The target was FabG-4, a 3-oxoacyl-(acyl carrier protein) reductase from Sulfolobales, a member of an enzyme family best known for a reduction step in fatty acid synthesis. The sequence used may be a single domain of it.

Target sequence: MGRLDNKKVAIIGVSEGLGYAVAYFALKEGAQVCINARNENKLKKMKETLSKYGNIQYVVGDVSNIEGARNVLDKCASFLNGIDHLVVTVGGYIEDTIDHFSGLEEMLTNHIKIPLYVINSSLRFLREGSSVVLVSSMSGIGKASPDQLSYAVAKAGLAKEVEIIASELLGKGIRVNGIAPTTIGGEFEPERNWKKLRKLGDDMAPPEDFAKVIIWLLTDESEWVDGVVIPVHGGARLK

The starting binder was a 77-residue helical miniprotein.

Starting design: MSKEERIAALLRQIASADPSSPKGRSRAYREMLRELASSMSAPEMMRLLRRIARESPDPRLRVAAADALDYLIKFIN

Structure prediction before any mutation:
Amino acid sequence: MGRLDNKKVAIIGVSEGLGYAVAYFALKEGAQVCINARNENKLKKMKETLSKYGNIQYVVGDVSNIEGARNVLDKCASFLNGIDHLVVTVGGYIEDTIDHFSGLEEMLTNHIKIPLYVINSSLRFLREGSSVVLVSSMSGIGKASPDQLSYAVAKAGLAKEVEIIASELLGKGIRVNGIAPTTIGGEFEPERNWKKLRKLGDDMAPPEDFAKVIIWLLTDESEWVDGVVIPVHGGARLK
Amino acid sequence: MSKEERIAALLRQIASADPSSPKGRSRAYREMLRELASSMSAPEMMRLLRRIARESPDPRLRVAAADALDYLIKFIN
Repeated sequence: MGRLDNKKVAIIGVSEGLGYAVAYFALKEGAQVCINARNENKLKKMKETLSKYGNIQYVVGDVSNIEGARNVLDKCASFLNGIDHLVVTVGGYIEDTIDHFSGLEEMLTNHIKIPLYVINSSLRFLREGSSVVLVSSMSGIGKASPDQLSYAVAKAGLAKEVEIIASELLGKGIRVNGIAPTTIGGEFEPERNWKKLRKLGDDMAPPEDFAKVIIWLLTDESEWVDGVVIPVHGGARLK
Repeated sequence: MSKEERIAALLRQIASADPSSPKGRSRAYREMLRELASSMSAPEMMRLLRRIARESPDPRLRVAAADALDYLIKFIN
């Protein structure tokens, strides 16, 4: 009996890193899972690998516009017979500067617009006790780094979206939180000993270390945590 | 040994590996990034990789550094 037993979790915009790890741990906690991405071959492999841990389905789709987001969330809700929890793991990273902000449109789309489209498309399924988790970045809420203009601005804006949407959904009993990771160090593999890949103080950690915080935010253990973005840096920012 | 010299040494090991094994190269980059993460921040690592990719007189080292940078960026959320 797990901390998400029989909960219906939609994980939008997965890659072989963070979103894949979140799907794994949600299944290990007893959830039914729907994952989304644009690449069907990657989704097929993830479903094949993770099916031995529980009920998982996938939806191929592009959530970069409201119509695509609605279609994806409707299909996830149909597979799951509803949605209890939502995780948005859409990634993307472009370096740019004030002289040449070539990443602006893509970083705004990925990190500002997509979370809004996905949450809006989920509202008819979310209910009292539902939890929503977004992924910001230490680059957006912490000390500025060079060459991250559009990315950091978008991730800071996403952190504000967490707070504002949590306030709007408070009366419905729906929580909205985020994490702000440091660097996520590569792909996820089920059942590996990820703790051997890092130690406290490292600036980079495997996706499992961040996914476990996301899972905790979906559970009743965090029911008094609402409207916050939690820095998850393993102590690296204290050096 | 400077941080840049450490990165270059690790990249030379990767550059001498079997180029026909994409999984082997990904594993090698993952191991290099893991070793470096205990001694430098990811922004610092990316800055040094970018300088090597642009400025190294060794073209194989330039390619290896660019590939390592691409691998790192792929998983940033």

Every structure and every verdict on binding described here was computed from a modeled interface; none was measured in a laboratory.

As modeled, the binder lay against the target with helices 2, 3 and 4 and its C-terminal tail. On helix 2, R30 formed a salt bridge with the target's E187, though it also sat near the like-charged R192, while L33 rested on M204 and R34 on L197. On helix 3, A42 touched T183 and its backbone hydrogen-bonded to D203, M46 lay against Y93, and R50 made salt bridges with E95 and D147. Helix 4 brought Y71 to G186 and E187, L72 to M204, I73 to Y93, and F75 to a patch made of E16, G17, G186 and E187. In the tail, I76 paired backbone to backbone with G92 and touched Y93 and Y151. The last residue, N77, met L18 and I184, with hydrogen bonds to T89 and K155. Each step below was compared with the working design of the moment.

Step 1: L72E/F75Q

Both mutations fell on helix 4 and replaced nonpolar side chains with polar ones. L72 had covered the target's M204, and F75 had lain across E16, G17, G186 and E187. Computed binding went down sharply, and neither mutation was kept. The model gave no dependable placement for the new side chains, so the contacts cannot explain the result. A likely factor is that E72, being charged, was a poor partner for nonpolar M204, but the two changes were never separated.

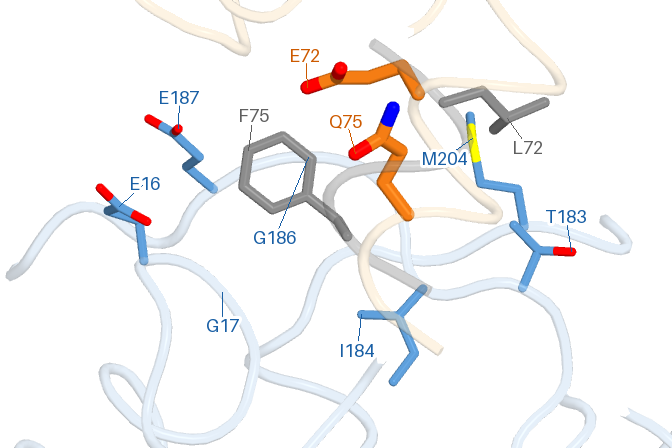
Close-up of L72E/F75Q, with the old side chains in gray, the new ones in orange, and the target's E16, G17, T183, I184, G186, E187 and M204 in blue. Throughout, dashed lines are the polar contacts of just the one model drawn; the discussion ignores those that don't recur across predictions.

Step 2: L72F/F75V

The same two positions changed again, this time staying nonpolar. L72, on M204, became a larger aromatic residue; F75, on the E16, G17, G186 and E187 patch, became a small aliphatic one. The pair was predicted to bind far worse, and the working design stood. Again no reliable pose came back. V75 is smaller than phenylalanine and has no ring, so it probably covered less of the patch, though F72 may have contributed just as much.

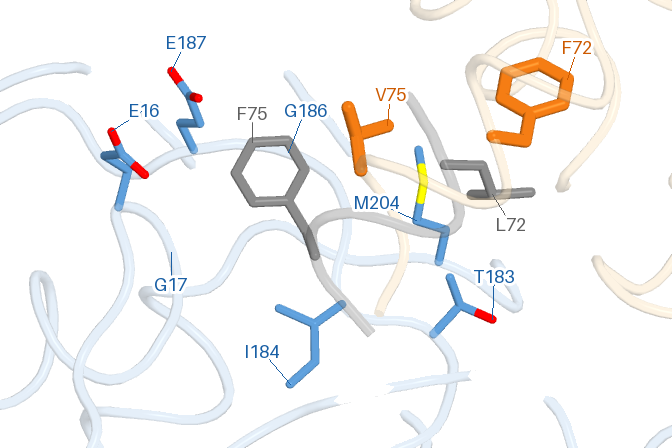
Close-up of L72F/F75V beside the target's E16, G17, T183, I184, G186, E187 and M204.

Step 3: R34K/I76L

R34, on helix 2, rested on the target's L197. I76, in the tail, touched Y93 and Y151 while its backbone paired with G92. Both mutations were conservative: one positive charge for another, and one aliphatic side chain for its isomer. Even so, predicted binding was much weaker, and both were dropped. The modeled interface was too uncertain to show which change mattered, or why such mild substitutions cost so much.

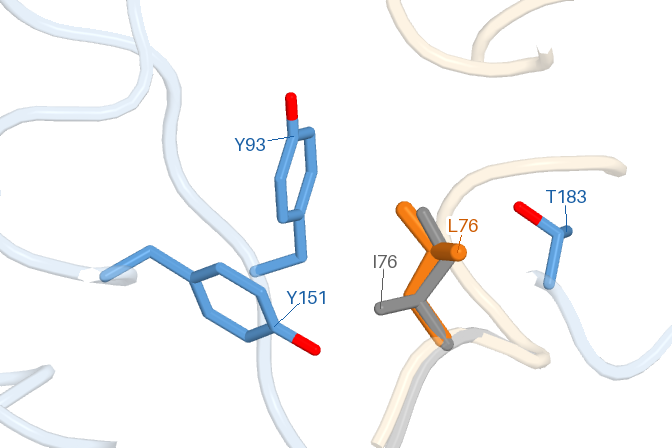
Close-up of I76L, one of this step's two mutations, with the target's Y93, Y151 and T183.

Step 4: Y71I/F75Y

Y71 touched the target's G186 and hydrogen-bonded to E187; isoleucine took its place. F75, a turn further along helix 4, gained a hydroxyl group as tyrosine while keeping its ring over E16, G17, G186 and E187. The double mutant was predicted to bind worse, so the working design stayed as it was. New contacts could not be read with confidence. One probable loss is the hydrogen bond to E187, which an isoleucine side chain cannot make; the share owed to F75Y is unknown.

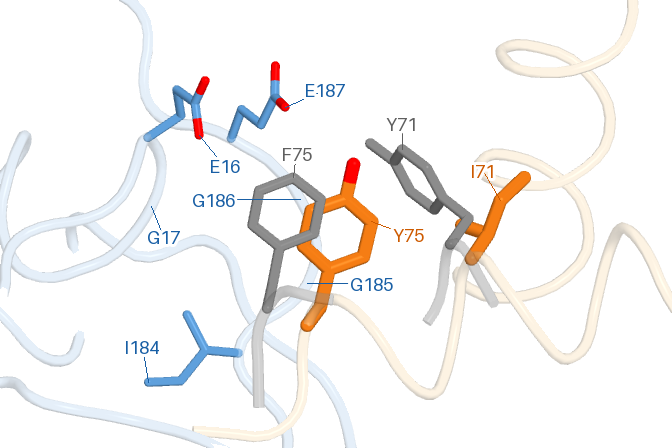
Close-up of Y71I/F75Y near the target's E16, G17, I184, G185, G186 and E187.

Step 5: R50E/F75L

R50, on helix 3, held salt bridges with two acidic target residues, E95 and D147, and the mutation reversed its charge. F75 became leucine, still nonpolar but without the ring that had covered E16, G17, G186 and E187. The computed interface was far less favorable, and neither change was carried forward. No trustworthy pose emerged. Placing a negative charge near E95 and D147 would be expected to cause repulsion, which may account for part of the drop.

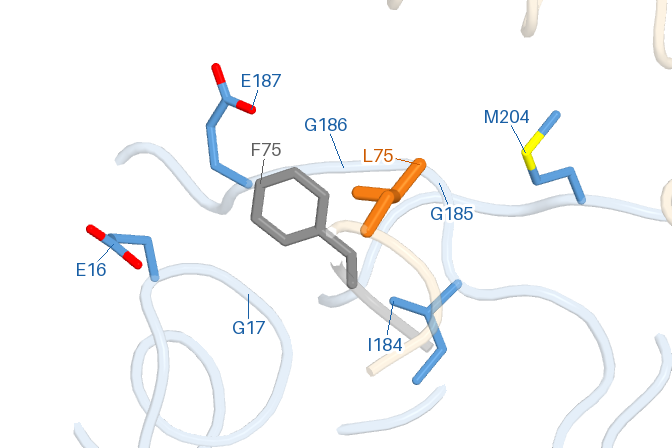
Close-up of F75L laid onto the earlier design's pose, with the target's E16, G17, I184, G185, G186, E187 and M204.

Step 6: R34E/R50H

Here two arginines were replaced. R34, resting on the target's L197, became negatively charged; R50, bridging to E95 and D147, became histidine, which is smaller and at most weakly charged near neutral pH. Binding was predicted to be worse, and the working design was retained. The placement of both residues remained unclear. Histidine probably answered the two acids less well than arginine, but R34E could equally have been the cause.

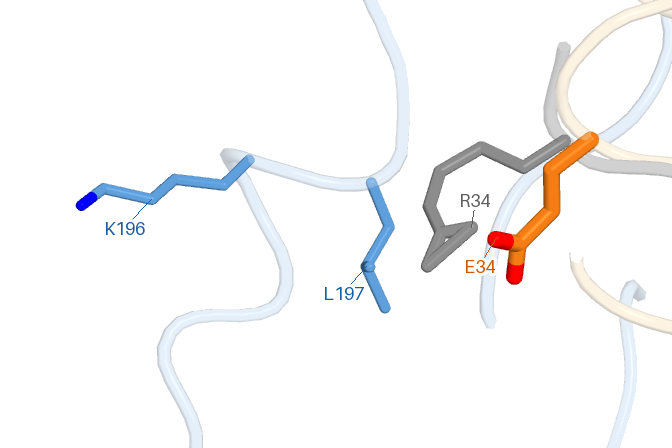
Close-up of R34E, one of this step's two mutations, with the target's K196 and L197.

Step 7: S41Y/N77F

S41, in the loop before helix 3, made only slight contact with the target's D203, and tyrosine offered much more bulk there. N77, at the very end of the chain, touched L18 and I184; its side chain hydrogen-bonded to the backbone of T89, and its own backbone to K155. Phenylalanine removed the polar side chain. Computed binding fell by a wide margin, and both mutations were set aside. With no settled pose, only a tentative reason can be offered: phenylalanine could not replace the side-chain hydrogen bond to T89.

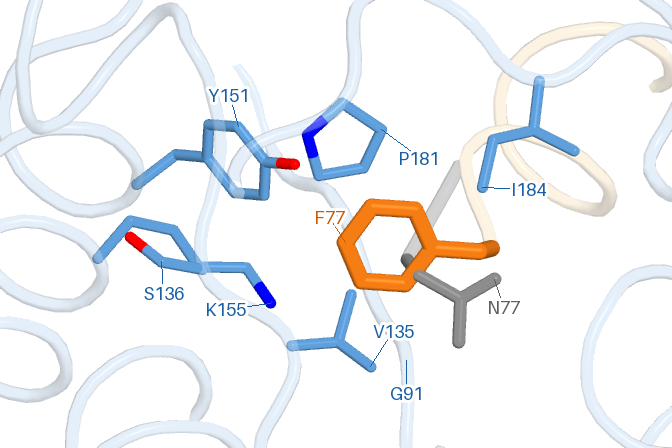
Close-up of N77F, one of this step's two mutations, with the target's G91, V135, S136, Y151, K155, P181 and I184.

Step 8: R30F/L69H

R30, on helix 2, paired with the target's E187 but sat close to R192. L69, on helix 4, had no steady contact with the target. The first mutation exchanged charge for an aromatic ring, and the second exchanged a nonpolar side chain for a polar one. The pair was predicted to bind better, and both mutations entered the working design. F30 now lay against G185, G186 and L197, while H69 hydrogen-bonded to E95. R50 still reached E95 and D147, but Y71 lost its hydrogen bond to E187. The gain may reflect nonpolar contact with L197 and relief from R192, together with the new bond from H69; the two contributions were not separated.

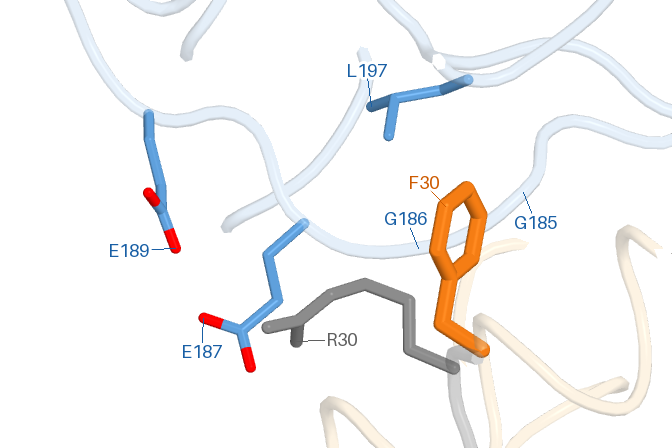
Close-up of R30F, one of this step's two mutations, with the target's G185, G186, E187, E189 and L197.

Step 9: Y71R/F75H

In the updated working design, Y71 only grazed the target's G186 and E187, while F75 covered E16, G186 and E187. Arginine at 71 offered a positive charge near E187, and histidine at 75 offered a smaller, more polar ring. The result was computed to be much less favorable, and the mutations were not kept. R71 found no steady partner, and H75 made only light contact with I184, G186 and E187. Contacts from P43 to S145 and from M46 to Y93 disappeared, as did the backbone pairing of I76 with G92. Helix 2 gained some contacts, at M204 and D202. The smaller, more polar ring probably covered the patch less well, although Y71R changed at the same time.

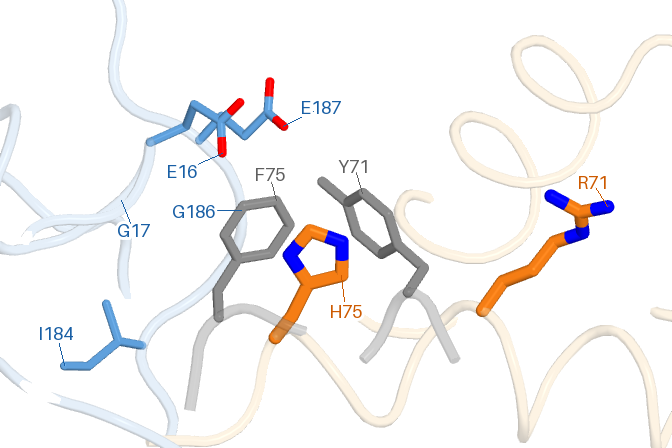
Close-up of Y71R/F75H with the target's E16, G17, I184, G186 and E187.

Step 10: F30Y

This single mutation added a hydroxyl group to F30, which lay against the target's G185, G186 and L197. Predicted binding was essentially unchanged, and F30 stayed. Y30 kept G185 and L197, exchanged G186 for M204, and hydrogen-bonded to the backbone of L197. R34 also formed a hydrogen bond to that backbone and moved against R198. The extra polar contacts brought no net predicted benefit, perhaps because the ring was already doing most of the work.

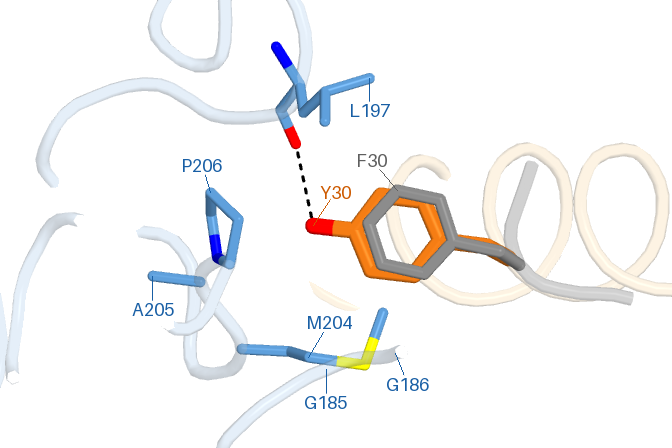
Close-up of F30Y with the target's G185, G186, L197, M204, A205 and P206.

Step 11: F75R

F75 changed alone, from a nonpolar ring over the target's E16, G186 and E187 to a long, positively charged side chain. With two acidic residues so near, the charge might look attractive. Yet the mutant was predicted to bind worse, and F75 was retained. R75 only brushed I184 and G186 and made no salt bridge with E16 or E187. P43 lost S145, M46 lost Y93 and R50 lost E95, while new contacts formed from R47 to D147, I73 to E95 and I76 to T183. Since nothing else was mutated, the drop belongs to this substitution, probably because arginine did not replace the ring's contact surface.

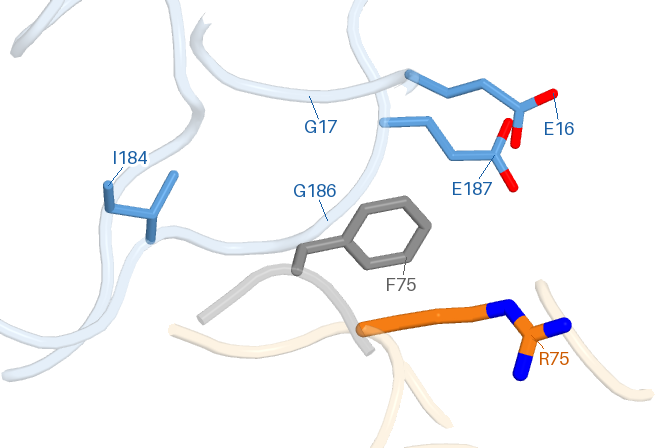
Close-up of F75R with the target's E16, G17, I184, G186 and E187.

Step 12: A37F/F75W

A37, on helix 2, touched the target's M204 and paired backbone to backbone with D203; phenylalanine enlarged it. F75, over E16, G186 and E187, became the larger aromatic tryptophan. Computed binding dropped heavily, so both were discarded. F37 kept the contacts of A37, and W75 kept G186 and E187 but lost E16. In the tail, I76 lost its pairing with G92, and N77 lost L18 and its bond to T89. Added bulk may have disturbed the fit, but the model does not show which mutation was responsible.

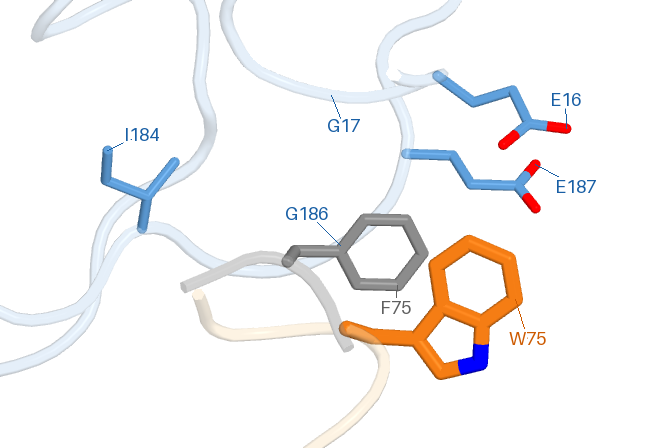
Close-up of F75W, one of this step's two mutations, with the target's E16, G17, I184, G186 and E187.

Step 13: F30M/N77D

F30, against the target's G185, G186 and L197, became a flexible nonpolar side chain. N77, touching L18 and I184 and bonded to T89 and K155, became its acidic counterpart. Predicted binding came out about level, and the working design did not change. M30 kept both glycines and traded L197 for M204. D77 kept L18, I184 and the backbone bond to K155, but its side chain no longer bonded to T89. R34 also drew near the like-charged R192. Methionine's nonpolar character probably preserved much of what F30 supplied, though a small gain and a small loss could also have canceled.

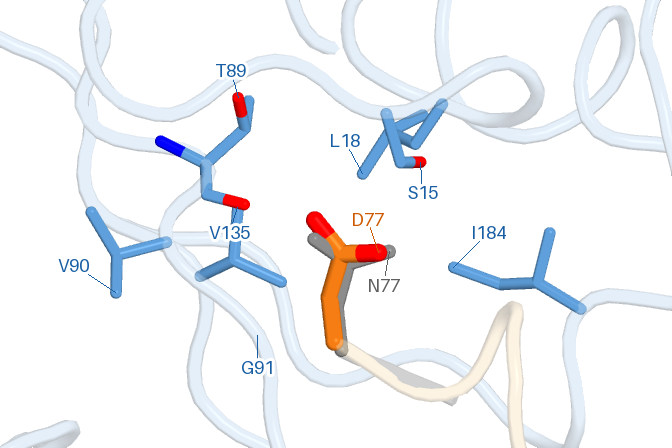
Close-up of N77D, one of this step's two mutations, with the target's S15, L18, T89, V90, G91, V135 and I184.

Step 14: R34Y/M46I

R34 rested on the target's L197, and M46 on Y93. Tyrosine brought a ring and a hydroxyl group to helix 2, while isoleucine brought a more compact nonpolar side chain to helix 3. Binding was predicted to be stronger, and both mutations were carried forward. Y34 touched G185, L197, M204 and P206 and hydrogen-bonded to the backbone of G185. I46 made only light contact with Y93 and E95. Elsewhere, Y71 regained its bond to E187 and F75 regained G17, while F30 lost G185, A37 lost its pairing with D203 and P43 lost S145. The broader contact of Y34 is the likelier source of the gain, but M46I was not tested alone.

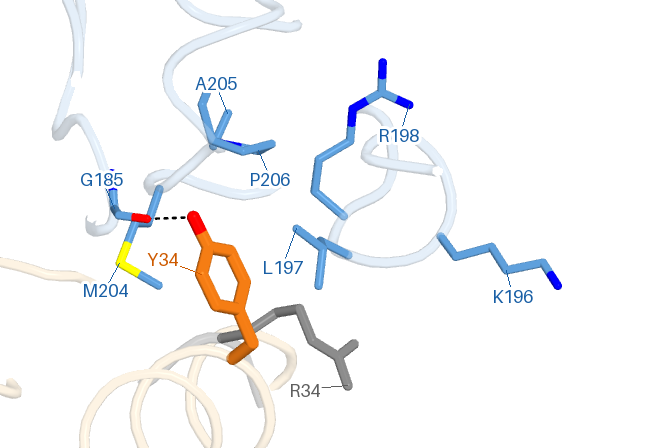
Close-up of R34Y, one of this step's two mutations, with the target's G185, K196, L197, R198, M204, A205 and P206.

Step 15: A42G

A42, at the start of helix 3, touched the target's T183 with its side chain and hydrogen-bonded to D203 through its backbone. Glycine removed the methyl group and nothing else. The computed interface became more favorable, and the mutation was adopted. G42 kept the backbone bond to D203 but gave up T183. Contacts also appeared from I46 to E95 and from R47 to P146, along with the backbone pairing of I76 with G92. These accompanied the gain, but do not establish why losing a methyl group helped.

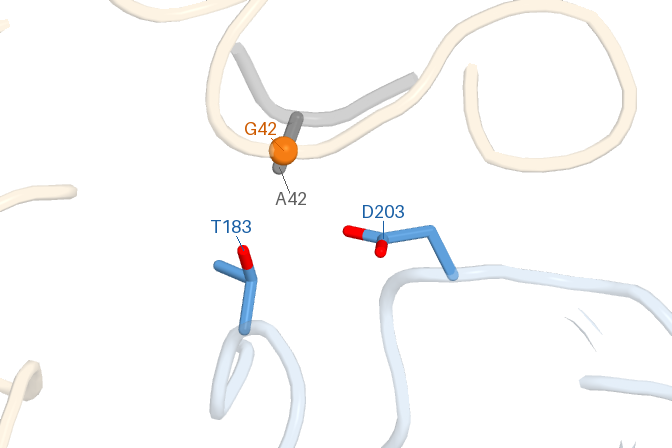
Close-up of A42G with the target's T183 and D203.

The last working design was also the best overall, carrying R30F/R34Y/A42G/M46I/L69H. It was predicted to bind far better than the starting design, with a confidently modeled interface.

Final design: MSKEERIAALLRQIASADPSSPKGRSRAYFEMLYELASSMSGPEMIRLLRRIARESPDPRLRVAAADAHDYLIKFIN

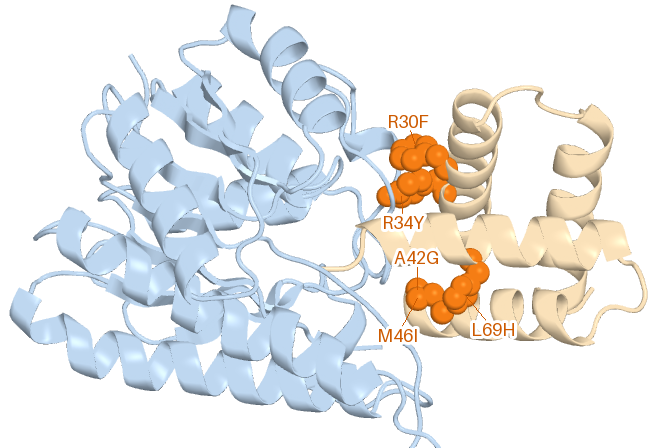
The whole final complex, with the target in pale blue, the binder in pale orange, and the side chains that differ from the start as orange spheres.

What this target wants from a binder

The predictions favored a nonpolar or aromatic helix 2 facing G185, G186, L197 and M204. At position 30, phenylalanine, tyrosine and methionine scored about alike, though methionine was tried only alongside N77D. At 34, tyrosine appeared in a better design, while lysine and glutamate appeared in worse ones, always with a second mutation.

Phenylalanine at 75 was the most consistently supported choice, over E16, G17, G186 and E187. Every replacement tried coincided with weaker predicted binding, but only arginine was tested alone. Its failure warns against assuming that nearby acids will reward a positive charge. L72 and Y71 also looked worth keeping, on evidence from paired mutations only.

Near E95 and D147, the predictions favored arginine at 50 over glutamate or histidine, with histidine at 69 as a possible second partner for E95. Glycine at 42 had direct support from a single mutation. In the tail, I76 and N77 held several contacts in the final model; leucine at 76 and phenylalanine at 77 came with large predicted losses, while aspartate at 77 was tolerated alongside F30M. The safest course, by these predictions, is to keep F75 and R50, avoid bulk at 42, and test the unseparated pairs one mutation at a time.